# Tuning an antibody Fv against an ArsR family regulator

The target is an ArsR family transcriptional regulator from Methanothrix harundinacea, possibly just one domain of it. The site is a mostly helical surface with a hydrophobic patch and a polar rim.

Target: MSDPFRLAILQLLREGELCVCEIMTAFDKPQSSTSHHLSILKRASLVKERKDGKWSRYRLSEGAVIEMMNLARLLTGD

Starting Fv: VH: QVQLVQSGAEVKKPGASVKVSCKASGYTFTYLDFHWVRQAPGQGLEWIGEFITINSKTNYNEKFKSKATMTVDTSTNTAYMELSSLRSEDTAVYYCASGPLFSPNPGDEYWGQGTLVTVSS VL: DIQMTQSPSSLSASVGDRVTITCSASSSVDYFYWYQQKPGKAPKLLIYDTSNLVSGVPSRFSGSGSGTDYTFTISSLQPEDIATYYCQQDYNDRWTFGQGTKVEIK

Predicted complex (target, then binder):
């Protein structure tokens, strides 16, 4: 199932590794919805999860950088 | 927009195999994840599994793990589901469903028209 | 093993009536959906993330709920709403459908 939130999460993570709480706050979204889309991105190998105490942290995978470059080229026609 | 077009109805004998196809268009195939769902006549919907196209990972319902095999062919933008060792209780309409991994429209989800597989002697 | 109990299994109502369908999960859910299926057609997603309508879905459809208990409502039943409705949940990357509710006009 599609949602523009997943692309927005990837764009936010370009700034560095973030916890689920920081991602929730940045987009004013519930934890359940945020974790759902992060799980989809993780299953697609676009983000990597790291446990840090009770919170998960997420960062872009190397593959996500490549895919975001490809998406940017397709959208701009470059 | 995404379109999913499935192969035609099949009639099979018990013990045979069938391969149902789902040809996708209208979006980058690598960013489409595929779900397979079946519906026996007069019955509800039953999830078979998910194929994640970008990395070829699969996630099967345990009930179907020894029955169904999901694959894709990126050269033809087609997802496949093969059912083995068919039995009469496998008679059902089989659907593929997919949503774009990245889309401006939340809740975009597309379904194929369904493929009736009839298993009878 | 996740069970989805959808109630009622069928109902009959008049045009203009309020229709309510409930769905209870045996354990917590991650993401919750409602589908409409008309005879001979593929299912159509109406509601995602508990309460958000898919673009183009009439505003008479709504969803609510939390935890294990979820509700789907048609505020004023129309003739074109004759269908079977399914709840669906996503938990640990697995889909589970309710058994369906057949909605008919009296």
């Amino acid at each position: 199932m599609s949602d523009p939130f997943r692309l927005a999460i990837l764009q936010l993570l370009r700034e560095g590794e973030l916890c689920v709480c920081e991602i929730m706050t940045a987009f004013d979204k519930p934890q359940s919805s945020t974790s759902h889309h992060l799980s989809i991105l993780k299953r697609a190998s676009l983000v990597k999860e790291r446990k840090d105490g009770k919170w998960s942290r997420y960062r872009l995978s190397e593959g996500a950088v490549i895919e975001m470059m490809n998406l940017a080229r397709l959208l701009t026609g470059d | 927009q995404v379109q999913l077009v499935q192969s035609g109805a099949e009639v099979k004998k018990p013990g045979a195999s069938v391969k149902v196809s789902c040809k996708a268009s209208g979006y980058t195939f690598t960013y489409l994840d595929f779900h397979w769902v079946r519906q026996a006549p007069g019955q509800g919907l039953e999830w078979i599994g998910e194929f994640i196209t970008i990395n070829s990972k699969t996630n099967y319902n345990e009930k179907f793990k020894s029955k169904a095999t999901m694959t894709v062919d990126t050269s033809t933008n087609t997802a496949y589901m093969e059912l083995s060792s068919l039995r009469s209780e496998d008679t059902a309409v089989y659907y593929c469903a997919s949503g774009p991994l990245f889309s401006p429209n939340p809740g975009d989800e597309y379904w194929g028209q369904g493929t009736l597989v009839t298993v009878s002697s | 093993d996740i069970q989805m109990t959808q109630s009622p299994s069928s109902l009959s109502a008049s045009v203009g009536d309020r229709v309510t369908i409930t769905c209870s999960a045996s354990s917590s859910v991650d993401y919750f959906y409602w589908y409409q299926q008309k005879p001979g057609k593929a299912p159509k997603l109406l509601i995602y993330d508990t309460s958000n309508l898919v673009s183009g879905v009439p505003s008479r459809f709504s969803g609510s709920g939390s935890g294990t208990d979820y509700t789907f409502t048609i505020s004023s039943l129309q003739p074109e709403d004759i269908a079977t409705y399914y709840c669906q949940q996503d938990y640990n990357d697995r889909w589970t459908f309710g058994q369906g509710t057949k909605v008919e006009i009296k």

Numbering is sequential along each chain. Every structure and every effect of a sequence change described here is computed, not measured.

## The Arg43 patch and the hydrophobic pocket

The first mutant, VH I52V/N105T with VL D93G, is predicted to place above the starting design. VH Val52 keeps the contact with target Ala44 but drops Arg43, and Thr105 has no steady partner. VL Gly93 gives up aspartate's salt bridge to Arg43 and hydrogen bond to Ser39, though VL Asn92 now bonds to that serine. The salt bridge therefore looks dispensable. All three mutations enter the working design.

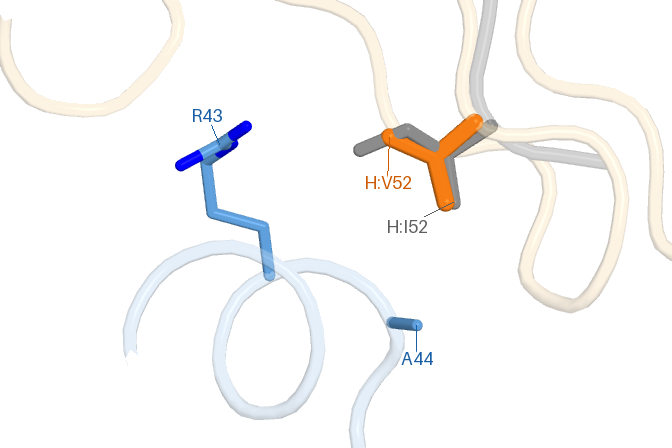
VH I52V beside target Arg43 and Ala44, with the old side chain gray, the new one orange and target residues blue. Here and below, any dashes link polar atoms that lie close in one sampled model; the discussion ignores those that don't recur across predictions.

VH I54K/F102M comes out as a far weaker predicted hit. In CDR-H2, Ile54 had rested on target Ala44 and Glu67, while Phe102 in CDR-H3 filled a pocket of Arg6, Leu7, Leu10, Leu41 and Leu46. The mutant docks differently, with both new residues only grazing other surfaces. Losing two hydrophobic contacts together may unseat the Fv.

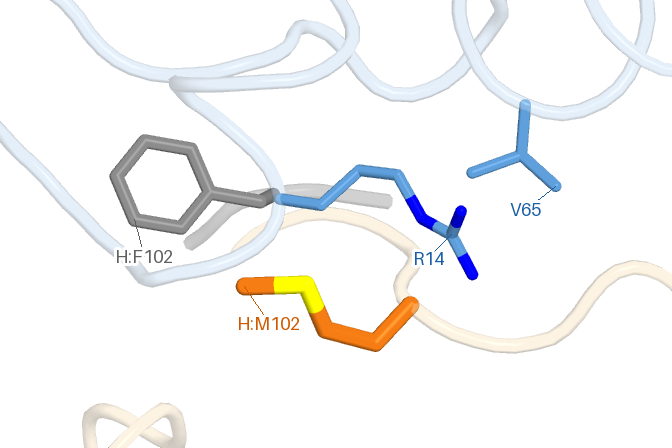
VH F102M near target Arg14 and Val65, with the old binder laid onto the new pose.

## The edges near Glu67 and His36

Set against the working design, VH Y31F/L101F with VL Y31D shows far inferior modelled binding. VH Phe31 lacks the hydroxyl that bonded to target Glu67, and Phe101 adds packing from Ile40 to Leu46. VL Asp31 hydrogen bonds to His36 but loses tyrosine's contact with Ser33. The added packing evidently does not offset the losses.

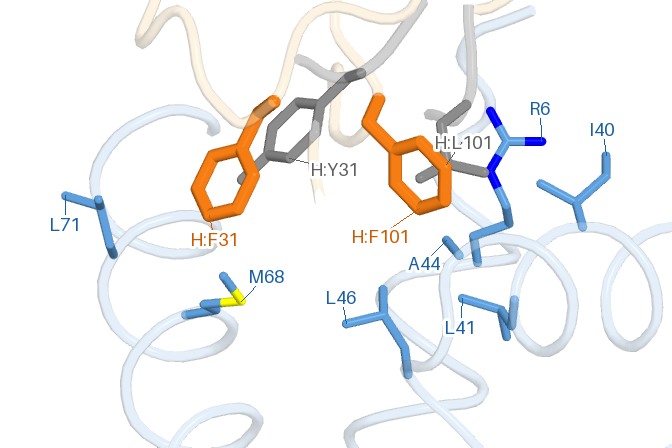
VH L101F/Y31F with target Arg6, Ile40, Leu41, Ala44, Leu46, Met68 and Leu71.

The prediction for VH T28E with VL Y31N falls below the working design. VH Glu28 reaches target Leu74, while VL Asn31 trades the Ser33 contact for a hydrogen bond to His36. A carboxylate against leucine may be a poor match, or the tyrosine ring may be missed.

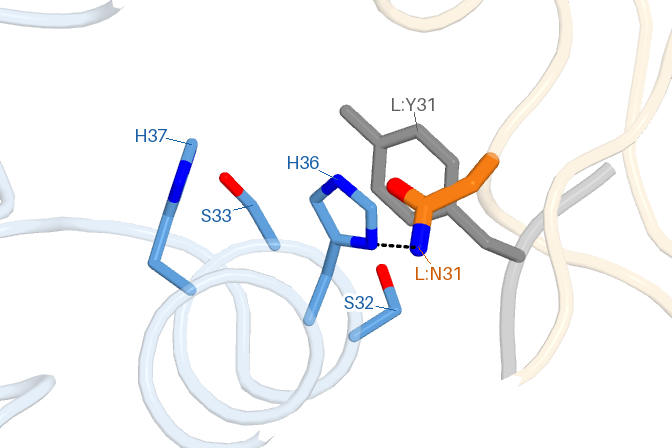
VL Y31N with target Ser32, Ser33, His36 and His37.

## The face from His36 to Ala44

VH D33F/P106L is a stronger predicted hit and becomes the working design. Neither old residue had a steady contact. Now, in a shifted pose, Phe33 in CDR-H1 lies on target Ile40, Arg43 and Ala44, and Leu106 in CDR-H3 meets His36 and His37. Both plausibly help by covering surface the smaller residues left open.

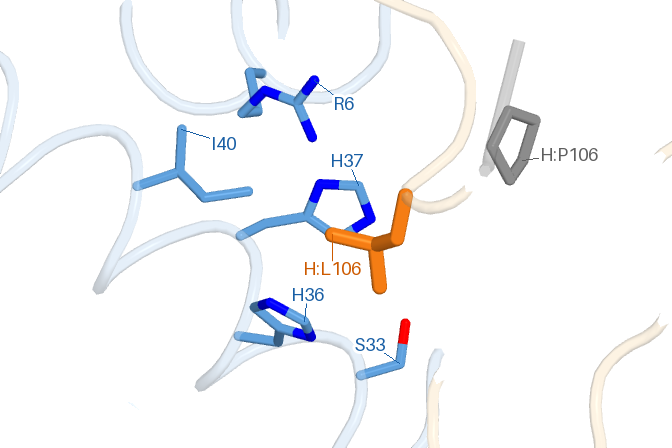
VH P106L near target Arg6, Ser33, His36, His37 and Ile40, with the old binder laid onto the new pose.

Modelled binding of VH E50D/L101Y is far inferior. Asp50 keeps the salt bridge to target Arg43, and Tyr101 keeps leucine's contacts with Arg6 and Ala44. However, the pose moves and VH Phe33 comes off Ile40 and Arg43. The shorter acid or the bulkier ring could be responsible.

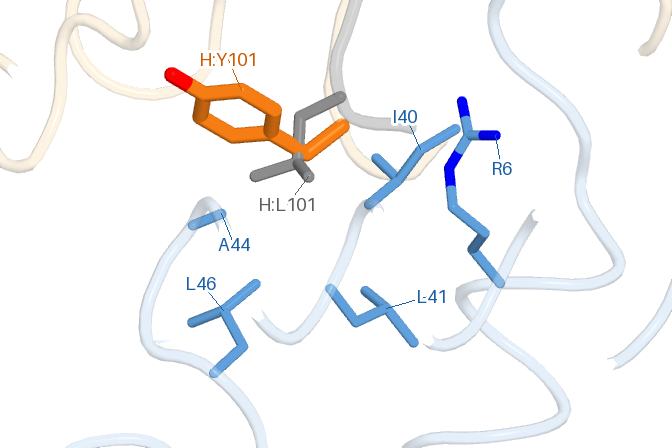
VH L101Y with target Arg6, Ile40, Leu41, Ala44 and Leu46.

VH F33D/T105N with VL G93D, which restores three starting residues, is predicted to land far below the working design. VL Asp93 regains its bonds to target Ser39 and Arg43, but VH Asp33 loses all of phenylalanine's packing and Asn105 makes no steady contact. This suggests that covering Ile40 and Ala44 is worth more than the recovered polar bonds.

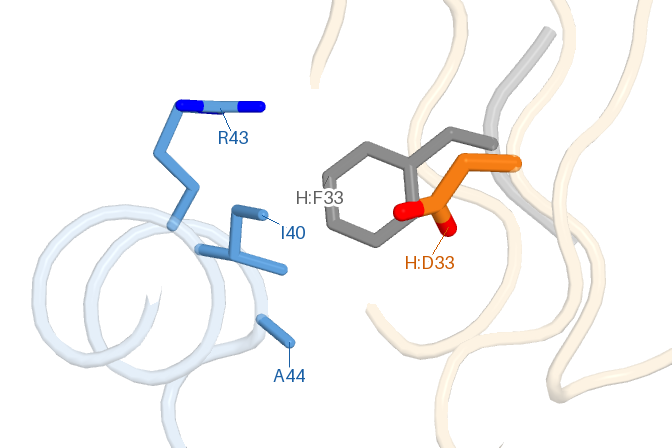
VH F33D beside target Ile40, Arg43 and Ala44.

## CDR-H3 around Arg6

VH Y31F/P100K is a comparable hit in the prediction, so the working design stays. Phe31 leaves target Glu67 and Leu71 for Met68 and Ala72. Lys100 retains the backbone hydrogen bond to Arg6 and adds a salt bridge to Asp78. Gain and loss may cancel, or both may be minor.

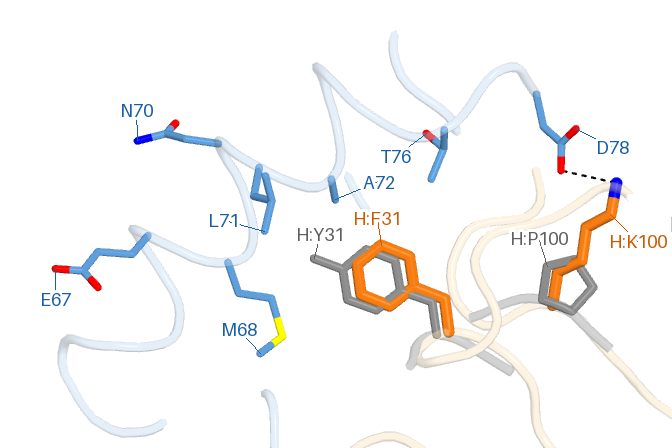
VH Y31F/P100K with target Glu67, Met68, Leu71, Ala72 and Asp78.

Against the working design, VH P100T/L101E has far inferior predicted binding. Both original residues bonded to target Arg6 through the backbone, and Leu101 also touched Ala44. The mutant has no reliable docking arrangement, so any explanation is tentative, but glutamate would bring a charge to a largely nonpolar patch.

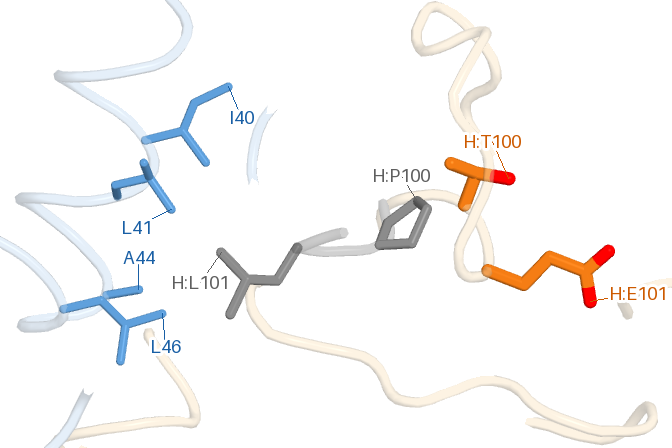
VH L101E/P100T laid onto the earlier pose, near target Ile40, Leu41, Ala44 and Leu46.

VH F102H with VL Y31H also sits far lower in the prediction, again without a trustworthy pose. VH Phe102 had been surrounded by target Pro4, Arg6 and several leucines, and VL Tyr31 lay against His36. A polar imidazole probably suits the leucine pocket poorly, though either mutation could contribute.

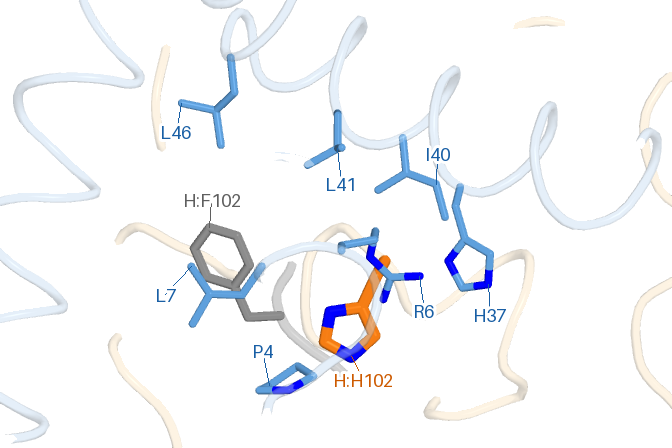
VH F102H laid onto the earlier pose, near target Pro4, Arg6, Leu7, Leu41 and Leu46.

## The polar rim

VH Y31P/N55K is a far weaker predicted hit. Pro31 loses tyrosine's hold on target Glu67 and Leu71. Lys55 still touches Ser45, but without asparagine's hydrogen bonds to that serine and the Arg43 backbone. A short amide seems better shaped for this spot than a long, flexible amine.

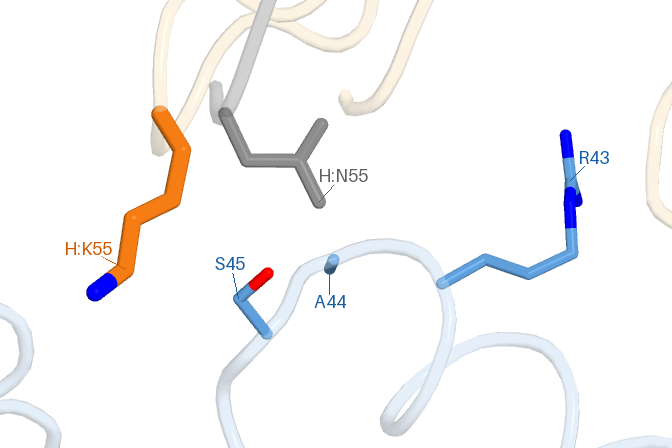
VH N55K with target Arg43, Ala44 and Ser45.

For VH L106S with VL Y31L, computed binding is far inferior. VH Ser106 leaves target His36 and His37, while VL Leu31 stays on His36. The pose shifts, and VL Asp49 loses its bond to His36 and ends up near target Asp3, where like charges may repel.

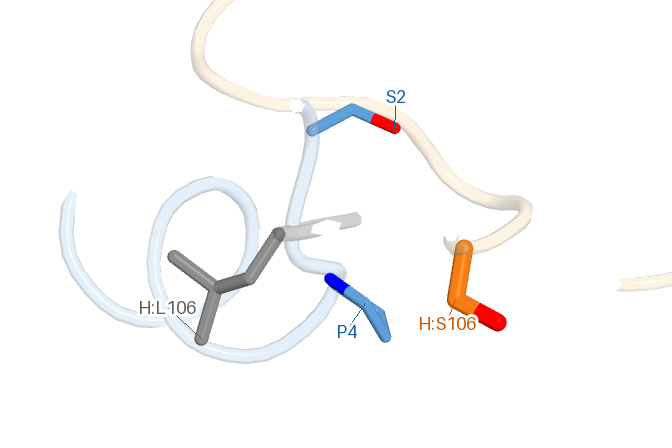
VH L106S near target Ser2 and Pro4, with the old binder laid onto the new pose.

## The C-terminal helix and the far edge

VH G99L/F102V is predicted to place above the working design and replaces it. Leu99, like the glycine, has no steady target contact. Val102 gives up most of the phenylalanine pocket and sits on target Leu71 and Leu75. In the shifted pose, VH Tyr31 gains a hydrogen bond to Asn70, while Leu106 leaves the histidines. The smaller hydrophobe may let the Fv settle against this helix, or Leu99 may reshape the loop.

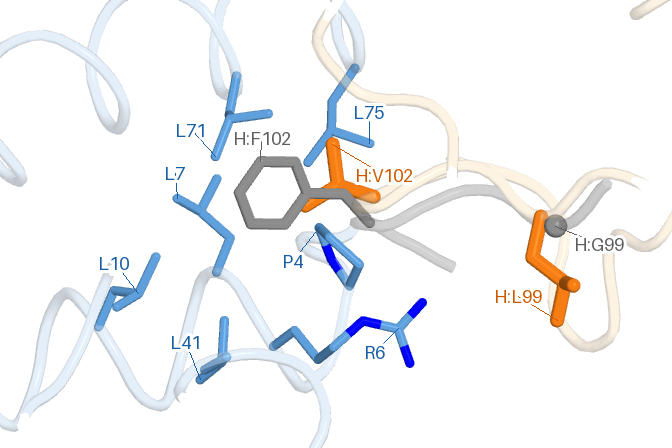
VH F102V/G99L with target Pro4, Arg6, Leu7, Leu10, Leu41, Leu71 and Leu75.

VH T30K/S103G gives a comparable predicted hit and is not kept. Lys30 adds a salt bridge to target Glu67 where threonine had no steady contact, and Gly103, like the serine, only brushes Leu75. A salt bridge this near the edge may gain little over contact with water.

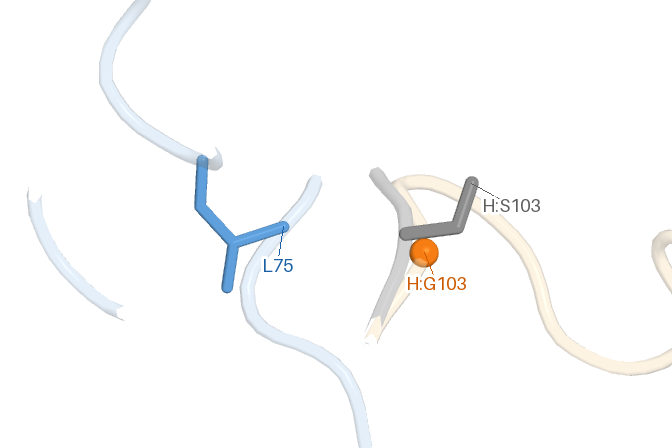
VH S103G beside target Leu75.

Compared with the working design, VH Y27F with VL Y31R has far inferior modelled binding. VH Phe27 loses tyrosine's contact with target Leu74, and VL Arg31 abandons His36 to bond with Ser39. VH Tyr31 also loses its bond to Asn70, so both edges seem to loosen.

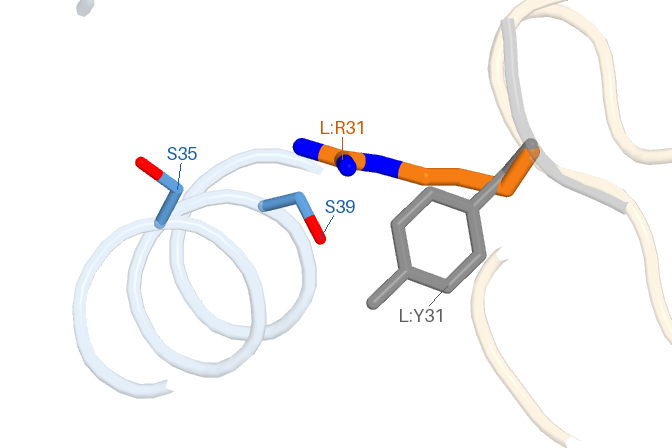
VL Y31R near target Ser35 and Ser39, with the old binder laid onto the new pose.

## What this target wants

The best design carries VH D33F/I52V/G99L/F102V/N105T/P106L and VL D93G. It is predicted to bind far better than the start, with a confidently modelled interface.

Final Fv: VH: QVQLVQSGAEVKKPGASVKVSCKASGYTFTYLFFHWVRQAPGQGLEWIGEFVTINSKTNYNEKFKSKATMTVDTSTNTAYMELSSLRSEDTAVYYCASLPLVSPTLGDEYWGQGTLVTVSS VL: DIQMTQSPSSLSASVGDRVTITCSASSSVDYFYWYQQKPGKAPKLLIYDTSNLVSGVPSRFSGSGSGTDYTFTISSLQPEDIATYYCQQDYNGRWTFGQGTKVEIK

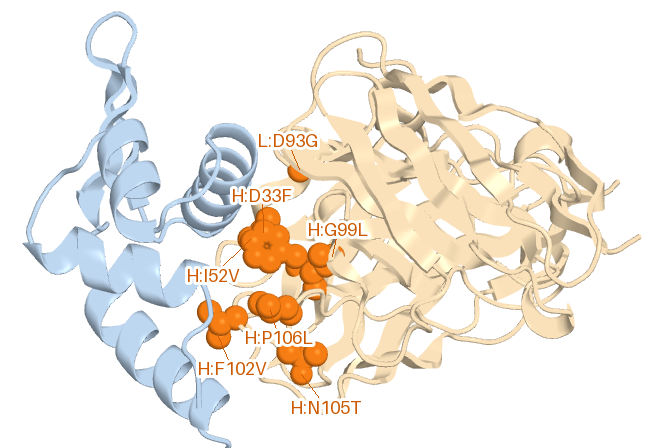
The final complex, with the target pale blue, the binder pale orange and side chains that differ from the start as orange spheres.

The predictions favor a hydrophobic center: VH Phe33, Val52, Ile54 and Leu101 around target Ile40 and Ala44, and a nonpolar residue at VH 102, here valine against Leu71 and Leu75. The CDR-H3 backbone bonds to Arg6. At the rim, they favor VH Glu50 paired with Arg43, the Asn55 amide at Ser45, and tyrosines at VH 27 and 31 along the C-terminal helix and at VL 31 against His36.

They disfavor charged or polar residues in the center, aromatics at VH 101 and replacing VL Tyr31, while extra salt bridges bring no clear gain. Since every mutant changes several positions, these preferences are inferences from combinations.